# Substitutions in a minibinder against mannitol-specific enzyme IIA

The target was the mannitol-specific phosphotransferase enzyme IIA component from Bacillota.

Target sequence: MGFSFFGKKEKKPETDKVQGHMDNTGVNVNKYYGILDLKNIKTGQKSVSKEEAIEMAGQLLVDGGYVLPGYIEAMQEREKVYSTYIGEGIAIPHGVGAAKDKIIRTGISVLQFPDGVIFGENKVAYLVVGIAGKGNEHMKILTNIAEFIQEGEAIKELFTVKDSERIYRALTDKL

Starting binder sequence: MEELERELERLKQEFLRRAEDFINPFPEEDSNPEVLKRLNKAVRKASREFKEYAVDLEEYKRRNS

This is the structural model for those sequences.
Amino acid sequence: MGFSFFGKKEKKPETDKVQGHMDNTGVNVNKYYGILDLKNIKTGQKSVSKEEAIEMAGQLLVDGGYVLPGYIEAMQEREKVYSTYIGEGIAIPHGVGAAKDKIIRTGISVLQFPDGVIFGENKVAYLVVGIAGKGNEHMKILTNIAEFIQEGEAIKELFTVKDSERIYRALTDKL
Amino acid sequence: MEELERELERLKQEFLRRAEDFINPFPEEDSNPEVLKRLNKAVRKASREFKEYAVDLEEYKRRNS
């Protein structure tokens, strides 16, 4: 059996069935479903402290069932060692070391702050991408971010777009 | 043109590799601020070089299309 059935791996609760995806090969458009869920993307957030932004990103991971609650503190402690701002308006808060024991499954959250969150001197993040992962499944999402960076100004659309589904489609590999 | 696109792809892959190293450093180094600083500088340098090349390539394409 090749796979795939179009089951929802998660019992998407409901209302986020944007699965009207009729991809050409019957390819399961839910292949990123387990690592990024539309409910884990929040747009239009008011600027807050970086500590609050990291807490918000971690809480999305908790609420999505990706991590235990203690992962939030691990993300905060990791940021204190050296900031997770990686340039181009993007921060990637995550935990390391023993924090990986708090990861239930690989997951990503995305918070968009159109007016930015200060992560340090000359470090303003417009996307705060919470990462819970031991393997490399999250790198598919980062690859799609990189493709937006390479399109010049296209990444700035992701900093200001109001519709979280637009970010979801950009990051989960559109047709 | 193909050489230019290949260099763009190389820069993208370098950025992604540095990001992976920064997200998942070796366990014995993952709480060392100097290691994380070096890895972060590598990511930011790679992202800047990738972005700058991508912008220049798009401009070149526009002028030569």
């Amino acid at each position: 059996m090749g796979f795939s059935f179009f089951g929802k791996k998660e019992k998407k609760p409901e209302t986020d069935k944007v699965q009207g995806h009729m991809d050409n090969t019957g390819v399961n458009v839910n292949k990123y479903y387990g690592i990024l869920d539309l409910k884990n993307i929040k747009t239009g957030q008011k600027s807050v402290s970086k500590e609050e932004a990291i807490e918000m990103a971690g809480q999305l991971l908790v609420d999505g069932g990706y991590v235990l609650p203690g992962y939030i503190e691990a993300m905060q402690e990791r940021e204190k060692v050296y900031s997770t701002y990686i340039g181009e308006g993007i921060a990637i808060p995550h935990g390391v070391g023993a924090a990986k024991d708090k990861i239930i499954r690989t997951g990503i959250s995305v918070l968009q702050f159109p007016d930015g969150v200060i992560f340090g001197e000359n470090k303003v993040a417009y996307l705060v991408v919470g990462i819970a992962g031991k393997g490399n499944e999250h790198m598919k999402i980062l690859t799609n971010i990189a493709e937006f960076i390479q399109e010049g100004e296209a990444i700035k659309e992701l900093f200001t777009v109001k519709d979280s589904e637009r970010i979801y489609r950009a990051l989960t590999d559109k047709l | 043109m193909e050489e230019l696109e290949r260099e763009l792809e190389r820069l993208k892959q370098e950025f992604l590799r540095r990001a992976e190293d920064f997200i998942n450093p070796f366990p014995e180094e993952d709480s060392n601020p100097e290691v994380l600083k070096r890895l972060n500088k590598a990511v930011r340098k790679a992202s800047r070089e990738f972005k700058e090349y991508a912008v220049d390539l798009e401009e070149y394409k526009r002028r030569n299309s």

Every structure and every effect on binding described here was computationally predicted, not measured.

## Helix contacts near target H94 and I149

Round 1 made two substitutions in the starting binder, F22L and E58R. F22 had rested against target R78, T84, I86 and I92, while E58 had no lasting partner. Under this pair, predicted affinity moved upward, and the variant became the parent for subsequent rounds. The backbone of L22 hydrogen-bonded to target H94, R58 reached target E151, and binder K12 gained a hydrogen bond to target Q150. The smaller leucine may have let the backbone settle closer, and a positive charge may have suited the glutamate, but their contributions were not separated.

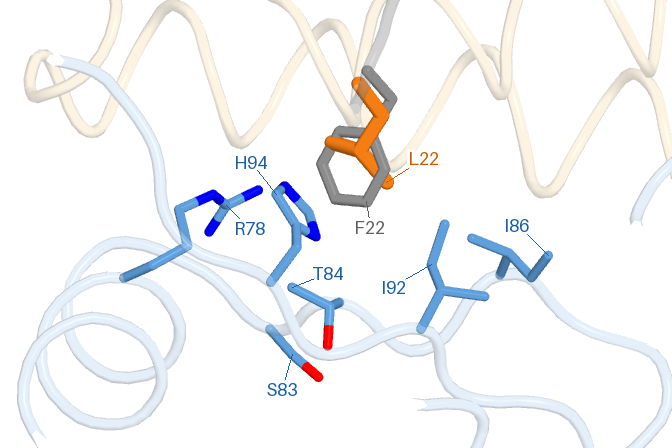
F22L, with the old side chain in gray, the new one in orange, and target R78, T84, I86, I92 and H94 in blue. Only one of the repeated predictions is pictured each time, with dashes for its possible hydrogen bonds; a bond that most other predictions lack is treated as absent in the text.

Round 2 introduced L8R and F15H in the binder's first helix. L8 had touched target Q150, and F15 had lain against target I86, A146 and I149. In terms of predicted binding, the pair was a large step backward, and the parent was kept. The binder could no longer be placed reliably on the target. Polar histidine probably suited that hydrophobic patch poorly, though the arginine could also have been responsible.

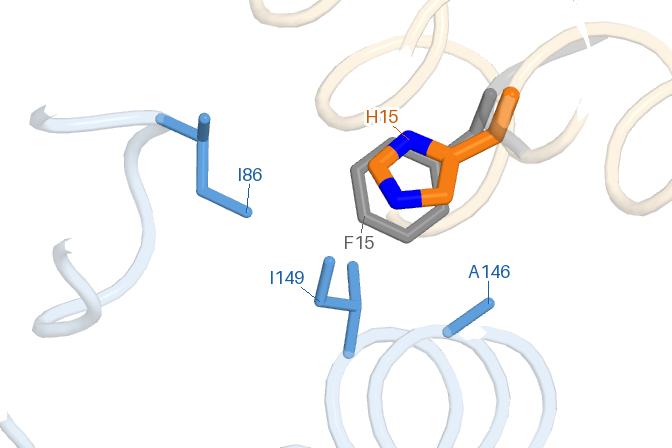
F15H beside target I86, A146 and I149.

Round 3 tried F50L and R58H in the second helix. F50 had covered target A146, I149 and Q150, and R58 had touched target E151. The pair seemed inconsequential for predicted binding and was not carried forward. Both new residues kept the same partners, although binder I23 lost contact with target I131. Leucine apparently supplied enough nonpolar surface to stand in for the ring.

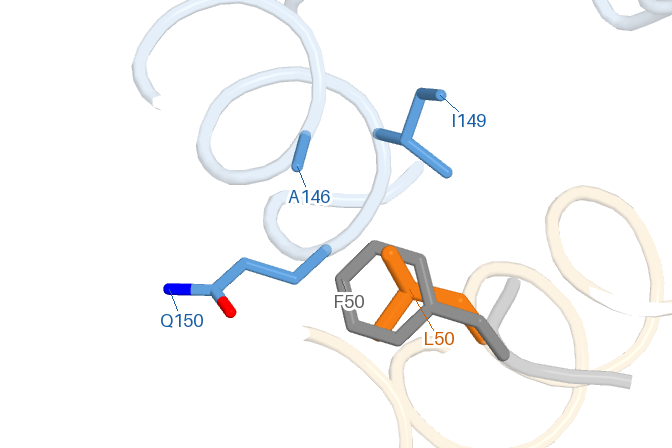
F50L beside target A146, I149 and Q150.

## The surface around target Y82

Round 4 made K41I, replacing a lysine that had only grazed target Y82. This substitution, at the edge of the binding region, had a neutral influence on modelled binding, so the parent stayed. I41 found no persistent partner, suggesting that the position was too peripheral for added hydrophobicity to matter.

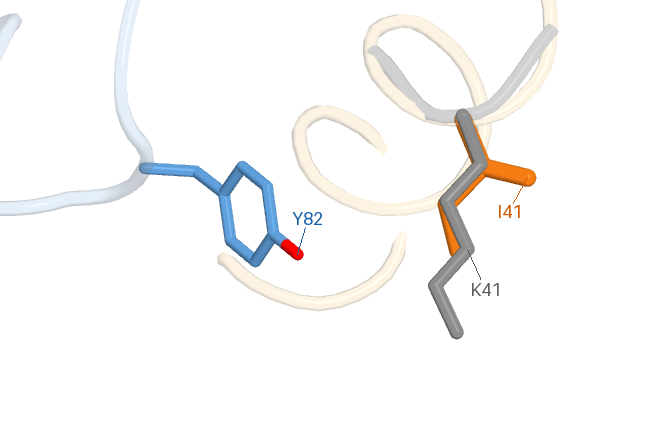
K41I shown with target Y82.

Round 5 made K37M, where the lysine had leaned on target Y82. Under K37M, predicted affinity did not move appreciably, and lysine was retained. Methionine kept the tyrosine contact, while binder K12 lost its hydrogen bond to target Q150. The contact at position 37 probably depended on a long, flexible chain more than on charge.

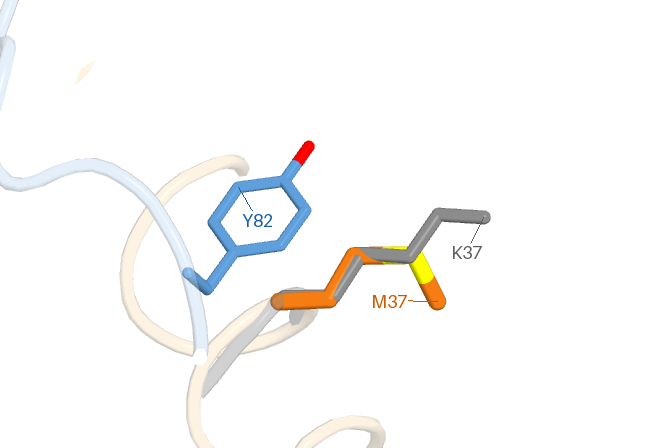
K37M beside target Y82.

## Target M139 and the loop at V96

Round 6 introduced L16N. The leucine had nestled among target M139, L142, T143 and A146. In terms of computed binding, L16N was neither a gain nor a loss, and it was set aside. N16 touched only target T143, forming a hydrogen bond. Binder L8 and K12 lost their contacts with target Q150, and K12 also left target A146. The new bond may have compensated, but the contacts did not fully explain the tolerance.

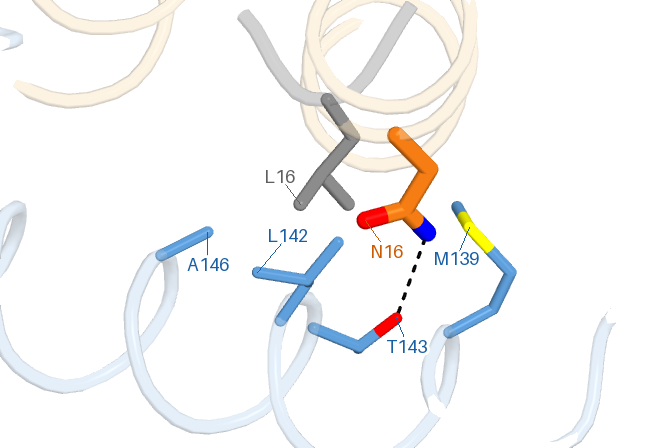
L16N shown with target M139, L142, T143 and A146.

Round 7 placed P25W in the binder's loop, where proline had touched target V96. It seemed that P25W was unfavorable to predicted binding, and the parent stood. W25 still met V96, and binder F26, P27 and L36 gained contacts with target G97, V96 and Y82, respectively. However, the hydrogen bonds from binder E20, L22 and N24 to target H138, H94 and K100 disappeared. Exchanging rigid proline for bulky tryptophan probably rearranged the loop at the expense of those bonds.

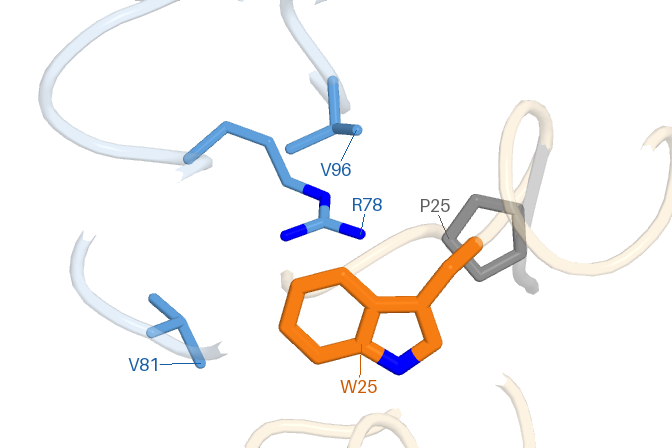
P25W shown with target R78, V81 and V96.

## Target Y85 to E88, H138 and E151

Round 8 combined N40Q and R58K. N40 had touched target Y82 and hydrogen-bonded to the backbone of S83 and Y85, while R58 had lain against target E151. Together, these substitutions in the binding region favored predicted binding, and the variant became the parent. Q40 kept the Y82 contact and Y85 bond but released S83. Binder K58 bonded to the backbone of target E151, and binder R44 to that of target N122. The longer glutamine may have reached the target backbone with less strain, though this round alone could not assign credit.

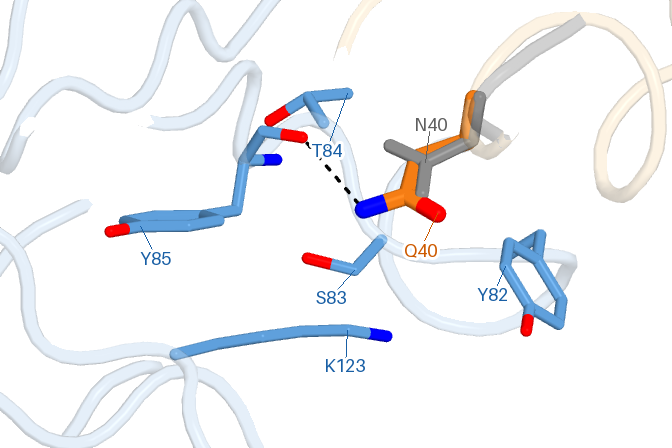
N40Q shown with target Y82, S83, T84, Y85 and K123.

Round 9 paired E20Y with S47D. E20 had contacted target M139, and S47 had hydrogen-bonded to the backbone of target I86. Under these substitutions, predicted affinity moved sharply downward, and neither was kept. Y20 lay against target H138 and M139, while D47 lost the backbone bond and sat near target E88. Some contacts formed elsewhere, but others vanished, including that between binder F15 and target I86. Repulsion between the carboxylates was a plausible cause, although the tyrosine could not be cleared.

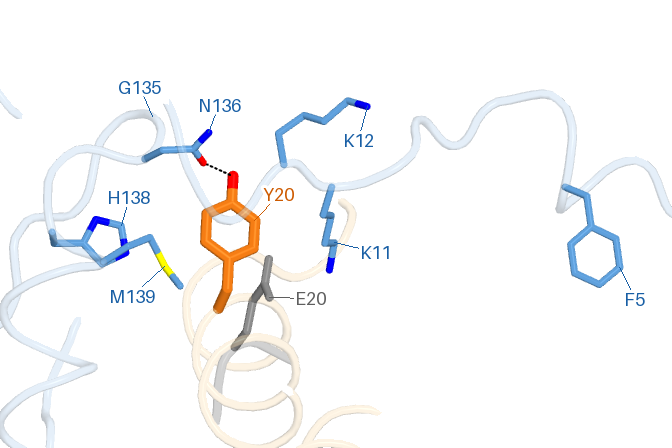
E20Y shown with target G135, N136, H138 and M139.

Round 10 made K58R, replacing the lysine bonded to the backbone of target E151. In terms of predicted binding, this was neither a gain nor a loss, and lysine stayed. R58 only brushed target E151 and G152, so the lysine's bond appeared dispensable. Because this variant reversed just one substitution from round 8, it pointed to N40Q as the source of that gain.

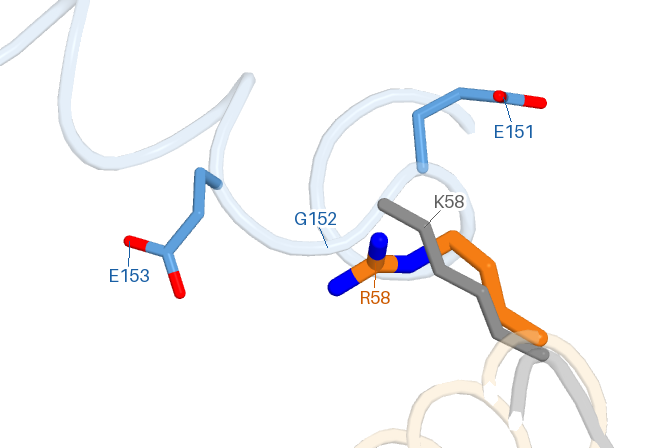
K58R shown with target E151, G152 and E153.

Round 11 introduced Q40I and A54Q. Q40 had touched target Y82 and bonded to the Y85 backbone, and A54 had sat against target Q150. Placed in the parent, the pair seemed strongly unfavorable to modelled binding and was dropped. No dependable bound arrangement emerged. An isoleucine side chain cannot hydrogen-bond, and glutamine may have crowded the space that alanine fitted, so either could have contributed.

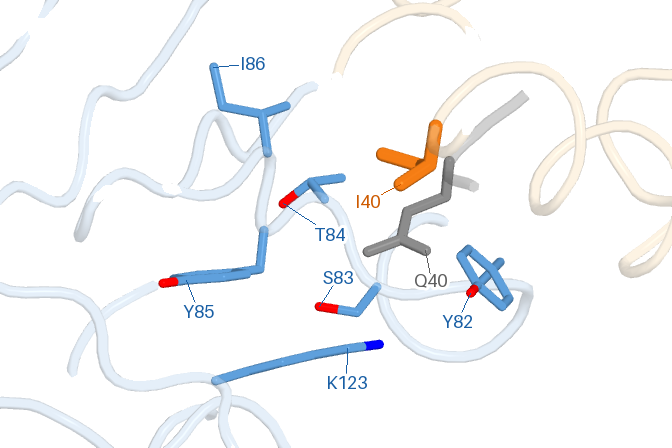
Q40I shown with target Y82, S83, Y85 and I86.

## Target T143 and the region near K123

Round 12 made K12R and L16F. K12 had touched target A146 and formed a salt bridge with E147, while L16 had contacted target M139, L142, T143 and A146. These substitutions in the binding region strongly disfavored predicted binding, leaving the parent in place. R12 had no stable partner, and F16 retained only M139. Binder L8 and K51 also stopped resting against target Q150 and E88. Since L16N had shed contacts without penalty, excess bulk or the missing salt bridge seemed a likelier cause than lost leucine contacts alone.

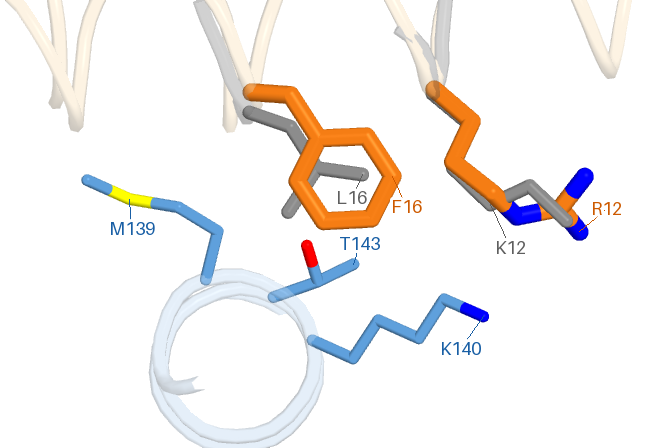
L16F and K12R, with the old binder overlaid on the new pose, near target M139, K140 and T143.

Round 13 tested R44M. The arginine had lain along target Y85 and I86 and bonded to the N122 backbone, with its charge close to target K123. Under R44M, predicted affinity moved upward, and this variant became the parent. M44 kept the Y85 and I86 contacts without the hydrogen bond. Methionine probably preserved the useful nonpolar packing while relieving repulsion from the target lysine.

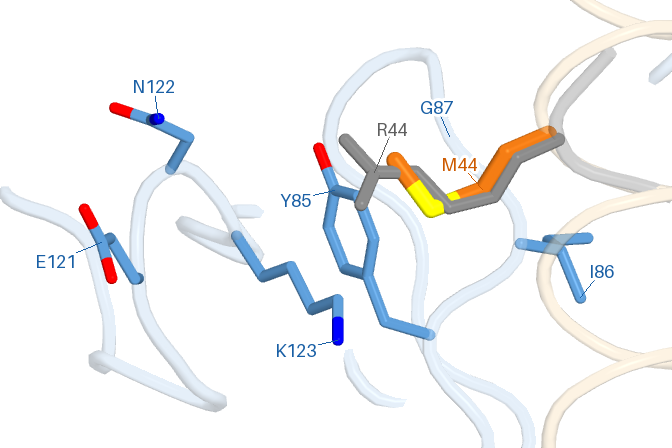
R44M shown with target Y85, I86, N122 and K123.

## Around target R78 and V81

Round 14 combined P33D and K37Q. P33 had rested on target V81, and K37 on target Y82. In terms of computed binding, the pair was a large step backward and was discarded. D33 still met V81, but Q37 only skimmed V81 and Y82, and binder L36 lost target R78. A carboxylate beside valine, the loss of proline's rigidity or poorer coverage of the tyrosine could each have mattered.

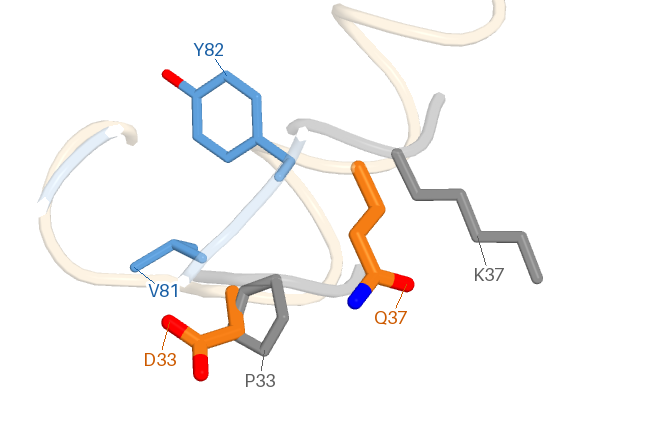
P33D and K37Q beside target V81 and Y82.

Round 15 made L22T and K58Y. L22 had touched target T84 and bonded through its backbone to H94, while K58 had bonded to the backbone of target E151. The pair seemed unfavorable to predicted binding, so the parent was retained. T22 made backbone hydrogen bonds to target R78 and H94 but lost T84, and Y58 had no consistent partner. Less nonpolar surface at position 22, or the loss of contact at 58, may have outweighed the added bond.

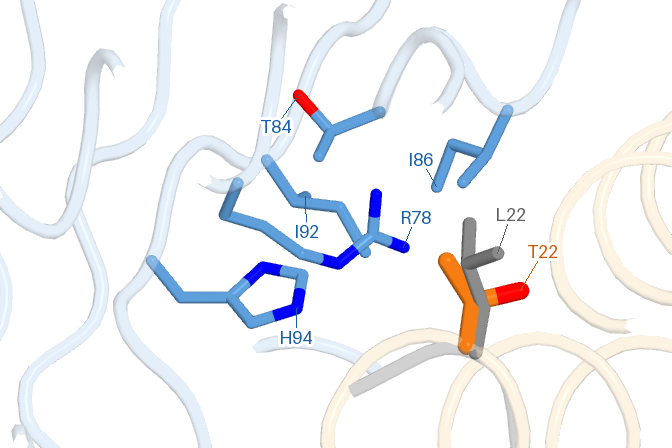
L22T shown with target R78, T84, I86, I92 and H94.

Round 16 introduced L8N and L36W. L8 had touched target Q150, and L36 had lain against target R78 and V81. Within the binding region, this pair strongly disfavored modelled binding and was not adopted. N8 hydrogen-bonded to Q150, W36 added target Y82 and V96 to its partners, and binder L22 gained target I92. These richer contacts did not explain the decline, though tryptophan may have strained the fit.

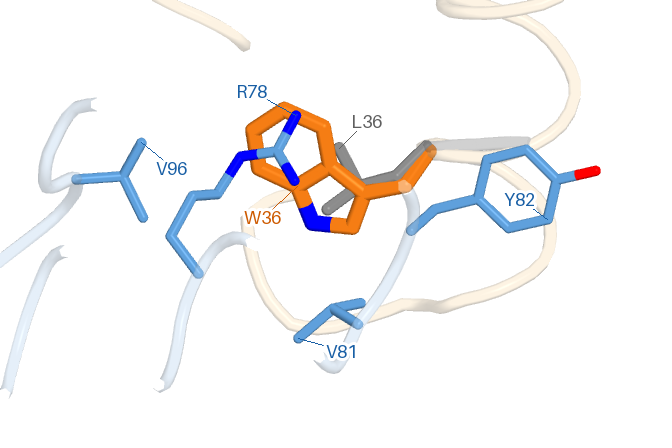
L36W shown with target R78, V81, Y82 and V96.

## The whole interface

The best design was the parent from round 13, carrying F22L, N40Q, R44M and E58K. Its predicted binding was far better than that of the starting binder, and its interface was modelled with confidence.

Final binder sequence: MEELERELERLKQEFLRRAEDLINPFPEEDSNPEVLKRLQKAVMKASREFKEYAVDLKEYKRRNS

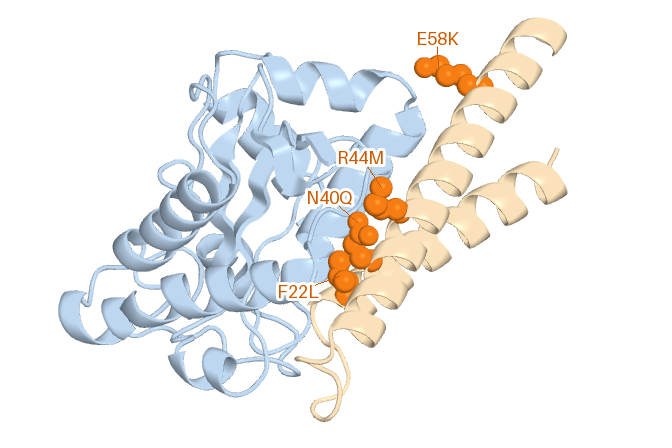
The final complex, with the target in pale blue, the binder in pale orange and the side chains that differ from the start as orange spheres.

The predictions favored nonpolar coverage of target I86, A146 and I149, shared among binder F15, V43, M44 and F50, with leucine tolerated at 50. Binder L22 and I23 lay near target H94, while P33, L36 and a long side chain at 37 covered target V81 and Y82. The best-supported preferences were glutamine at 40, bonding to the target backbone, and uncharged methionine at 44, near target K123. Favored designs also kept P25, the hydrogen bonds of N24 and S47, and the salt bridges of K12 and K51. Lysine and arginine served about equally at 58.

The predictions argued against like charges beside target K123 or E88, bulky aromatics at binder positions 16, 25 and 36, and polar replacements at 8, 15, 22 and 33. Among these cautions, only those for positions 25 and 44 rested on single substitutions, so the others remained tentative.